Editing a minibinder against a DUF4363 family protein

The binder covers a mixed surface on a DUF4363 family protein from Trueperella pecoris: helices on one side, strands and loops on the other, with charged side chains scattered among hydrophobic ones. The binder itself has 66 residues and three helices. Every structure and change in binding described here is a computer prediction, not a measurement.

Target sequence, possibly one domain of the protein: MDVQAWKAWLMAFAAIMGFAAGLANDRTDWKAYAQQLVNTRNEALVSGDWETLAALTIEESAARAEDARLIEWMKRNDVNVEAVSTQIVSVDVVSRRGPVLDVVSHQRGAYLAGDEGSHTGDRLCRRWYLNEGRLEEIRPCQDE

Starting binder sequence: MSEEEKEYRREVRERYRRYMKEAEKELEGLPEEEKRRRARKWVVIVSAQEQGVGFMELLEELEEEE

Backbone model:
């Protein structure tokens, strides 16, 4: 999926879910939005589509810098991802400005080219700072 | 460094180590160096997908500690 296709998907998805302009609607299905975002990210990782991966984050953001480090690490270590699956378990809206979301997710496997088996991660909570439908920063959730 | 950040970094390190042990167990039968090398590829991808900003920076520290 190229950058223009992702932008079109983002806009279409936001319109369908009532996300268009001013993502402050209490009826917005943020769980579905988060699920689509990680699905698109995972497809980009599997296909090596770094342009689409970059399009999911804000220019010059902390989130973009983390992805750049990951890409460089993958290249340096000759890593190719065959499959990765992430389940969004729940989403809680912390602030309608942005928005800011507490996202509970569970990564259910990663297969690497030339390797057997898979690895399943823990169920984790992370705070997503979104801007214009793209990730700007991800931090740990607050305990309180 | 704040207490919150110290706790986050400890959590990430502990999880990384546990993931490494689990992955290496699935690779039984390979030389120890090869098990660790392959396990690390799996664990870093899973961790990068789960973690937020700062995991890849912490990974650099973990690699230096070996």
């Amino acid at each position: 999926m190229d950058v223009q296709a992702w932008k079109a998907w983002l806009m279409a998805f936001a319109a369908i879910m009532g996300f268009a302009a001013g993502l402050a609607n209490d009826r917005t299905d943020w769980k579905a939005y988060a699920q689509q975002l990680v699905n698109t990210r995972n497809e980009a990782l599997v296909s090596g589509d770094w342009e689409t991966l970059a399009a999911l984050t804000i220019e010059e953001s902390a989130a973009r810098a983390e992805d750049a480090r990951l890409i460089e690490w993958m290249k340096r270590n000759d890593v190719n991802v065959e499959a990765v699956s992430t389940q969004i378990v729940s989403v809680d809206v912390v602030s309608r400005r942005g928005p800011v979301l507490d996202v509970v997710s569970h990564q259910r496997g990663a297969y690497l080219a030339g390797d057997e088996g898979s690895h399943t991660g823990d169920r984790l909570c992370r705070r997503w700072y979104l801007n214009e439908g793209r990730l700007e920063e991800i931090r740990p959730c607050q305990d309180e | 460094m704040s207490e919150e950040e110290k706790e986050y970094r400890r959590e990430v390190r502990e999880r990384y180590r546990r993931y490494m042990k689990e992955a290496e167990k699935e690779l039984e039968g390979l030389p120890e160096e090869e098990k660790r090398r392959r396990a690390r590829k799996w664990v870093v991808i899973v961790s990068a997908q789960e973690q937020g900003v700062g995991f890849m920076e912490l990974l650099e520290e973990l690699e230096e500690e070996e």

Each design edits the reference, meaning the best binder so far, and is compared with it. Edited residues always belong to the binder.

The first design changes glutamine 51 to phenylalanine and valine 53 to alanine, in the loop between the second and third helices. Gln51 hydrogen-bonds to the target's Arg126, while Val53 lies against its Ala62, Glu66, Glu137 and Ile138. Predicted binding is about the same, so the reference stays. Phe51 nestles among the target's Val38, Arg41, Trp128, Leu135 and Ile138, but Ala53 only grazes Ile138 and loses a backbone hydrogen bond to it. Gains and losses may cancel.

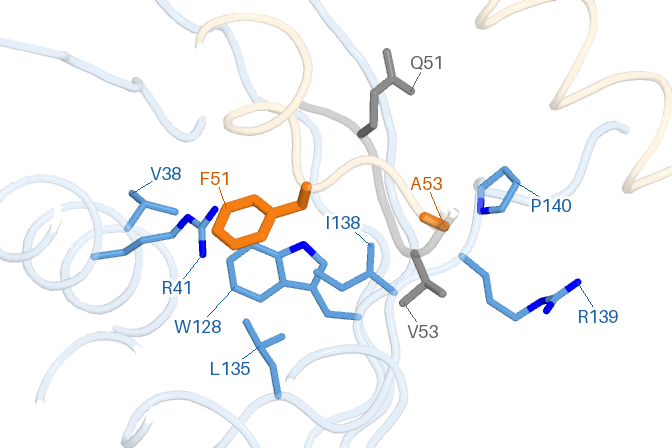
Glutamine 51 to phenylalanine and valine 53 to alanine, with old side chains gray, new ones orange, and target residues including Arg41, Trp128 and Ile138 blue. These views use one predicted model apiece and draw its polar contacts as dashes; the text follows the consensus of the predictions, so the two can differ.

Next come alanine 48 to arginine and glutamine 51 to leucine. Ala48, in the second helix, rests on the target's Leu70, and Gln51 bonds to its Arg126. Computed binding goes down. Arg48 still reaches Leu70 but brings positive charge near the target's Arg41, while Leu51 gives up the hydrogen bond for very little contact. Either could be responsible, and neither is kept.

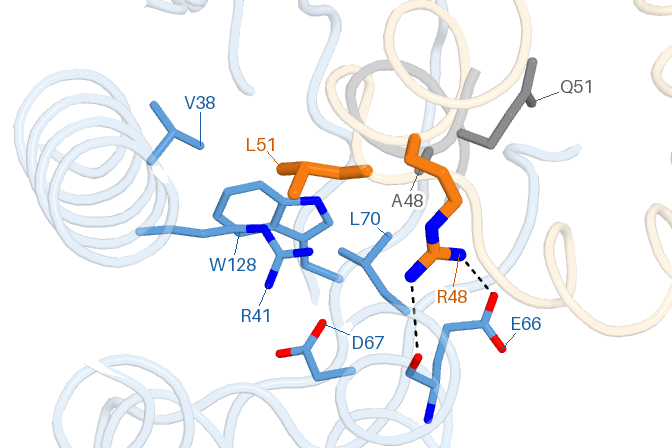
Alanine 48 to arginine and glutamine 51 to leucine near the target's Arg41 and Leu70, with the old binder overlaid on the new pose.

Another design pairs valine 44 to threonine with glutamine 51 to asparagine. Val44, in the second helix, leans on the target's Trp73, and Gln51 again starts from its bond to the target's Arg126. Predicted binding is stronger, and both edits enter the reference. Thr44 and Asn51 keep the same partners, so the contacts do not explain the gain. The shorter amide may hold its bond with less freedom of movement, but this design cannot separate the edits.

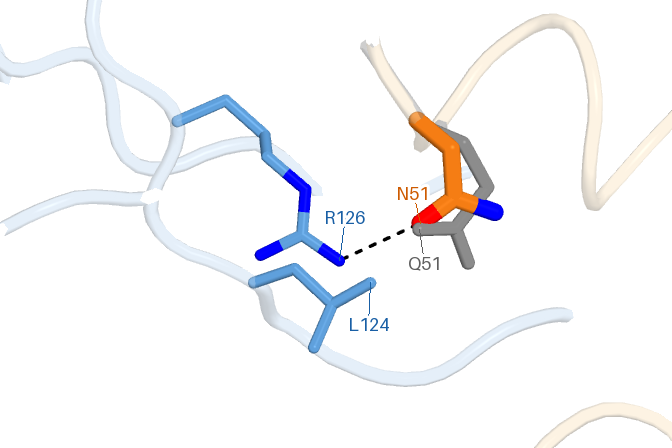
Glutamine 51 to asparagine beside the target's Leu124 and Arg126.

Glutamate 50 to glutamine is tried with glutamate 63 to threonine. Glu50 ends the second helix, touching the target's Gln107 and Leu124 and hydrogen-bonding to its Arg126 and the backbone of its Asp122. Glu63, in the third helix, hydrogen-bonds to the target's Trp73. The pair gives weaker predicted binding and is dropped. Gln50 retains the packing without the hydrogen bonds, and Thr63 has no lasting contact. Both carboxylates are gone, and either may matter.

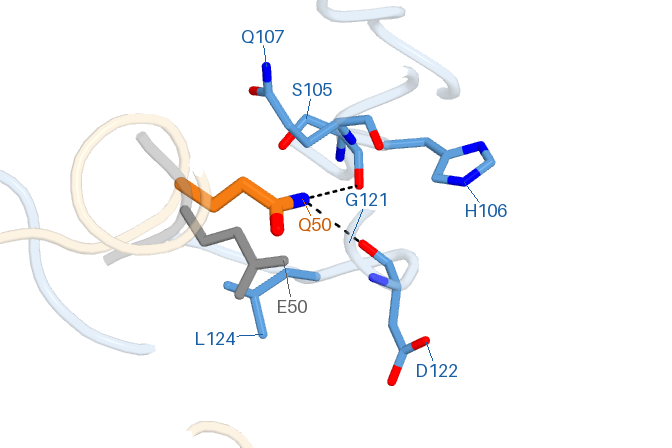
Glutamate 50 to glutamine near the target's Gln107, Asp122 and Leu124.

Arginine 38 to glutamate reverses a charge in the second helix, where Arg38 forms a salt bridge with Asp115 on a target loop. Computed binding goes down, so arginine stays. Glu38 finds no stable partner, probably because an acid is poorly suited to an already acidic loop.

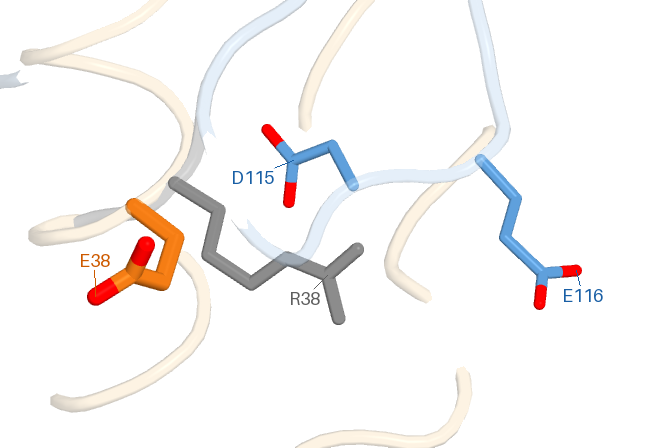
Arginine 38 to glutamate near the target's Asp115 and Glu116.

In the third helix, the next edit is phenylalanine 55 to isoleucine. Phe55 meets the target through a backbone hydrogen bond to Glu66. Predicted binding is weaker, and the edit is discarded. Ile55 hardly reaches Glu66, and the binder's Asn51 switches from the target's Arg126 to its Arg41. The ring may support the binder's own shape, positioning neighbors that make the contacts.

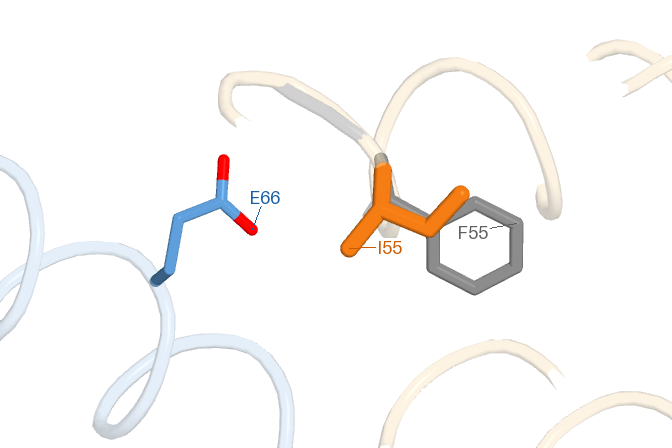
Phenylalanine 55 to isoleucine beside the target's Glu66.

Tryptophan 42 to arginine replaces a second-helix ring that lies across the target's Leu112, Gly117, Ser118 and His119. Computed binding goes up, and Arg42 joins the reference. It still covers Gly117 and Ser118 and now forms a salt bridge with the target's Asp115, which the binder's Arg38 releases in this model. A flexible, positive side chain seems to suit this polar loop better than a broad ring.

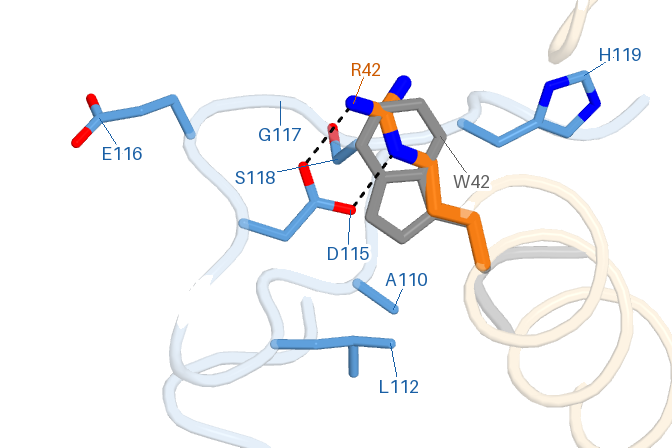
Tryptophan 42 to arginine near the target's Leu112, Asp115, Gly117 and Ser118.

Also in the second helix, lysine 41 to threonine accompanies glutamine 49 to serine. Lys41 touches the target's Val79 and hydrogen-bonds to the backbone of its Asn77. Gln49 bonds to the target's Arg41 and Asn42 and lies along its Gln107. The result is weaker predicted binding, leaving the reference unchanged. Thr41 contacts the target's Trp73, Val79 and Leu112, and Ser49 engages only Gln107. Both shorter side chains apparently fall short of the original hydrogen-bond partners.

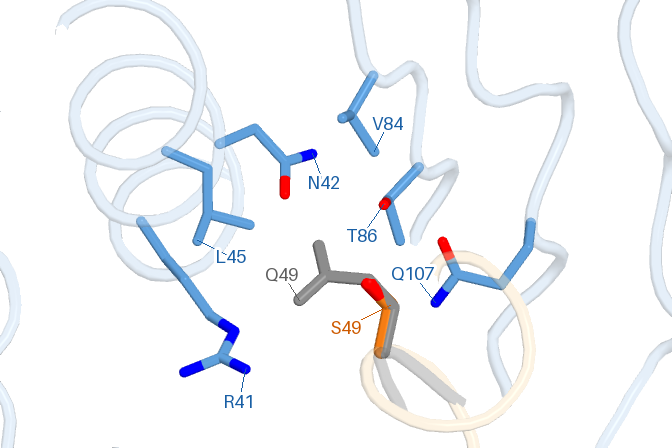
Glutamine 49 to serine near the target's Arg41, Asn42 and Gln107.

The following design combines valine 53 to isoleucine with methionine 56 to tryptophan. Val53 touches the target's Ala62 and Ile138, while Met56, in the third helix, spans its Glu66, Arg69, Leu70 and Trp73. Predicted binding is stronger, and both edits are carried forward. Ile53 rests on the target's Arg139 and makes a backbone-to-backbone hydrogen bond with Ile138. Trp56 covers the same patch as methionine and hydrogen-bonds to the backbone of Glu66, presumably through its ring NH. Either edit, or both, may improve the fit.

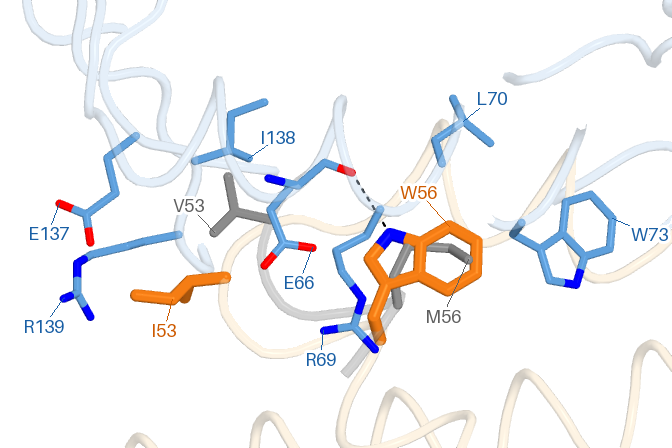
Valine 53 to isoleucine and methionine 56 to tryptophan, with the target's Glu66, Trp73, Ile138 and Arg139.

Valine 12 to phenylalanine comes with glutamate 57 to aspartate. Val12, in the first helix, only brushes the target's Arg126. Glu57, in the third, forms a salt bridge with the target's Arg69, close to its like-charged Glu66. Computed binding goes down, and neither edit stays. Asp57 preserves the bridge and Phe12 makes no consistent target contact, leaving the cause unclear.

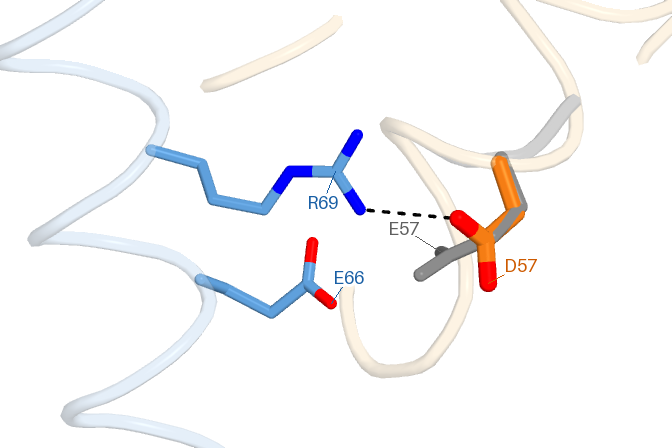
Glutamate 57 to aspartate beside the target's Glu66 and Arg69.

Next are tyrosine 19 to threonine and arginine 38 to histidine. Tyr19, in the first helix, covers the target's His119, Gly121 and Asp122 and hydrogen-bonds to the Asp122 backbone. Arg38 bridges to the target's Asp115 in the current reference. Predicted binding is much weaker, and the pair is rejected. Thr19 loses touch with the target, His38 offers only a hydrogen bond to Asp115, and the binder's Arg42 leaves the target's Gly117 and Ser118. Together the edits seem to loosen the hold on this whole loop.

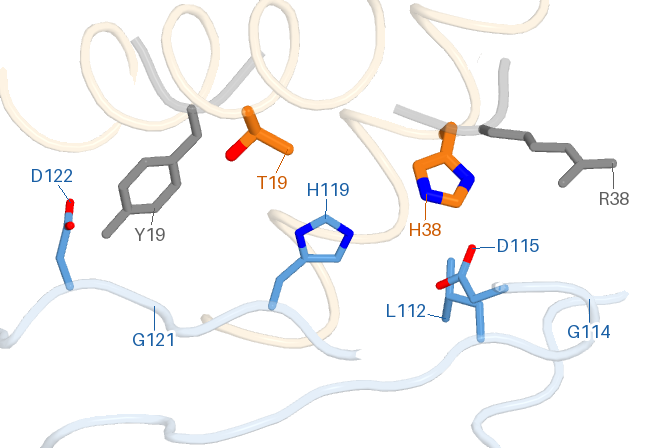
Tyrosine 19 to threonine and arginine 38 to histidine, near the target's Asp115, His119 and Asp122.

Asparagine 51 to glutamine restores the starting residue where Asn51 hydrogen-bonds to the target's Arg126. Computed binding goes down, so asparagine remains. Gln51 makes the same bond, and the contacts alone offer no explanation. Still, this single edit suggests that the shorter amide contributed to the earlier gain alongside Thr44.

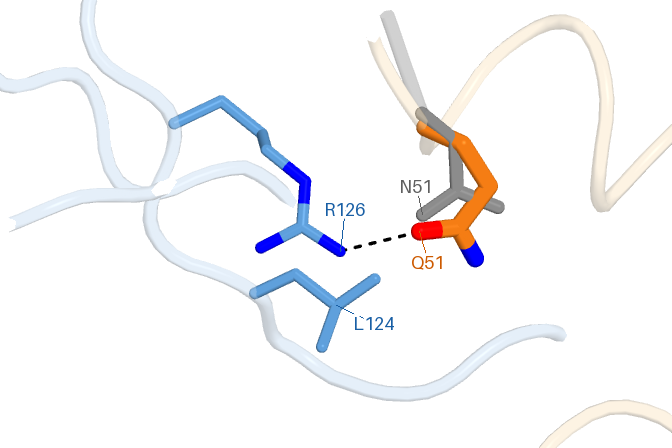
Asparagine 51 to glutamine beside the target's Leu124 and Arg126.

Alanine 23 to leucine enlarges a first-helix residue that just grazes the target's His119. Computed binding goes down sharply, and alanine is retained. Leu23 has no persistent target contact, the binder shifts position, and its Tyr19 loses contact with the target's Gly121 and the bond to the Asp122 backbone. There is probably too little room here for the extra bulk.

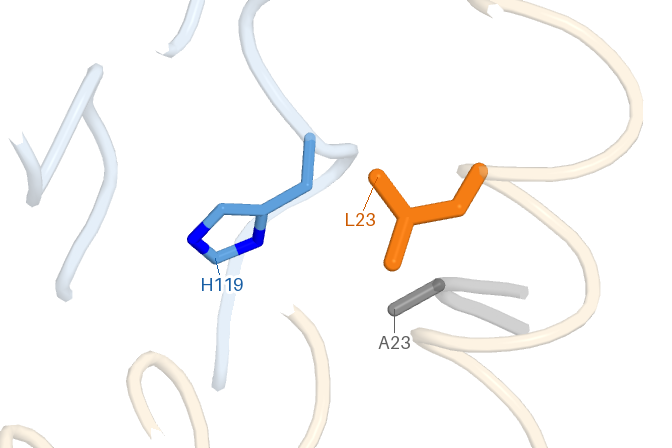
Alanine 23 to leucine near the target's His119.

Valine 46 to methionine is paired with tryptophan 56 to phenylalanine. Val46, in the second helix, sits against the target's Gln107 and His119, and Trp56 covers the helical patch while bonding to the target's Glu66 backbone. Predicted binding is far weaker, and the reference holds. Phe56 keeps the packing but has no ring NH to donate. Met46 extends to the target's Thr120, while the binder's Gln49 loses its backbone bond to Gln107. The missing donor, crowding by methionine, or both could account for the drop.

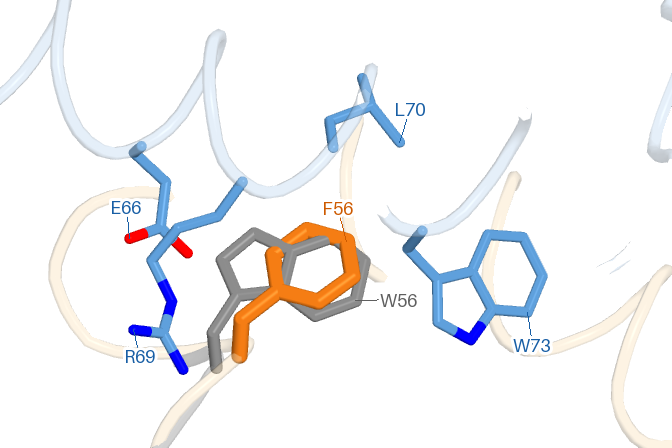
Tryptophan 56 to phenylalanine among the target's Glu66, Arg69, Leu70 and Trp73.

Glutamate 50 to lysine flips the charge of a residue that touches the target's Gln107 and Leu124 and bonds to its Arg126 and Asp122 backbone. Computed binding goes down steeply, so Glu50 stays. Lys50 keeps only the Leu124 contact, and the neighboring Gln49 loses its bonds to the target's Arg41 and Gln107. Taken with the glutamine variant, this suggests that the site prefers a negatively charged hydrogen-bond acceptor.

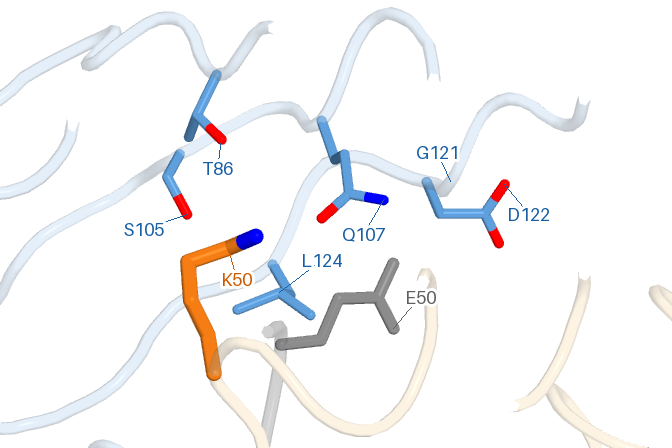
Glutamate 50 to lysine near the target's Gln107, Asp122 and Leu124.

Glutamate 4 to asparagine is combined with phenylalanine 55 to serine. Glu4, in the first helix, lightly touches the target's Pro140 and Gln142, and Phe55 now only skims its Glu66. Predicted binding is much weaker, and neither edit is adopted. Asn4 loses its faint contacts, Ser55 still skims Glu66, and the binder's Arg42 slips off the target's Gly117 and Ser118. As with isoleucine, removing the Phe55 ring may disturb the binder's shape, though Asn4 could contribute.

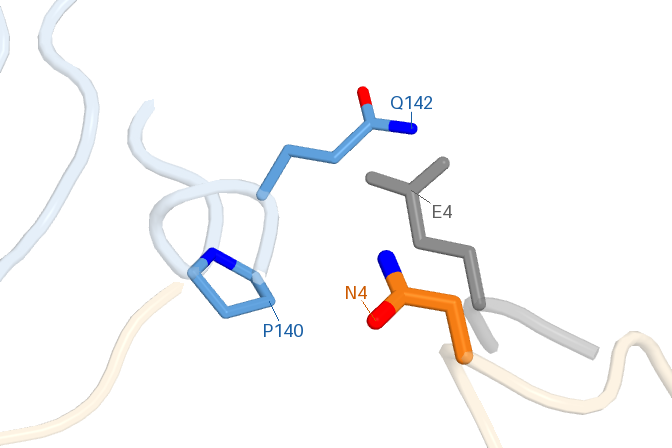
Glutamate 4 to asparagine near the target's Pro140 and Gln142.

The best design overall carries Arg42, Thr44, Asn51, Ile53 and Trp56. Its predicted binding is far stronger than that of the starting binder, and its interface is modelled with confidence.

Best binder sequence: MSEEEKEYRREVRERYRRYMKEAEKELEGLPEEEKRRRARKRVTIVSAQENGIGFWELLEELEEEE

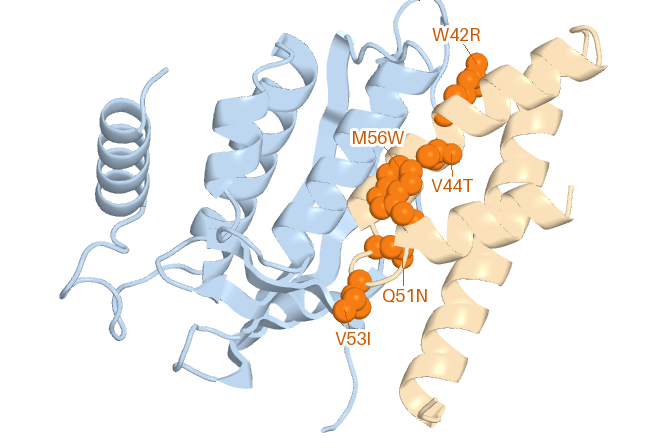
The whole final complex, with the target pale blue, the binder pale orange, and side chains that differ from the start as orange spheres.

The predictions favor matching each part of this target with its own chemistry. Binder positions 38 and 42 call for arginines facing the target's Asp115. Along the target's His119 to Arg126 stretch, they favor glutamate at binder position 50, asparagine at 51 and, less certainly, tyrosine at 19. On the helical side, the best design places Thr44, Ile45 and Trp56 against the target's Trp73, while the binder's long polar Lys41 and Gln49 reach hydrogen-bond partners and its Ile53 sits by the target's Ile138. Support for positions 41, 44, 49, 53 and 56 comes only from paired edits.

The predictions argue against reversing the charge at binder positions 38 or 50, adding bulk at 23, or replacing the ring at 55. Those last two positions hardly touch the target, yet appear to help keep the rest of the interface in place.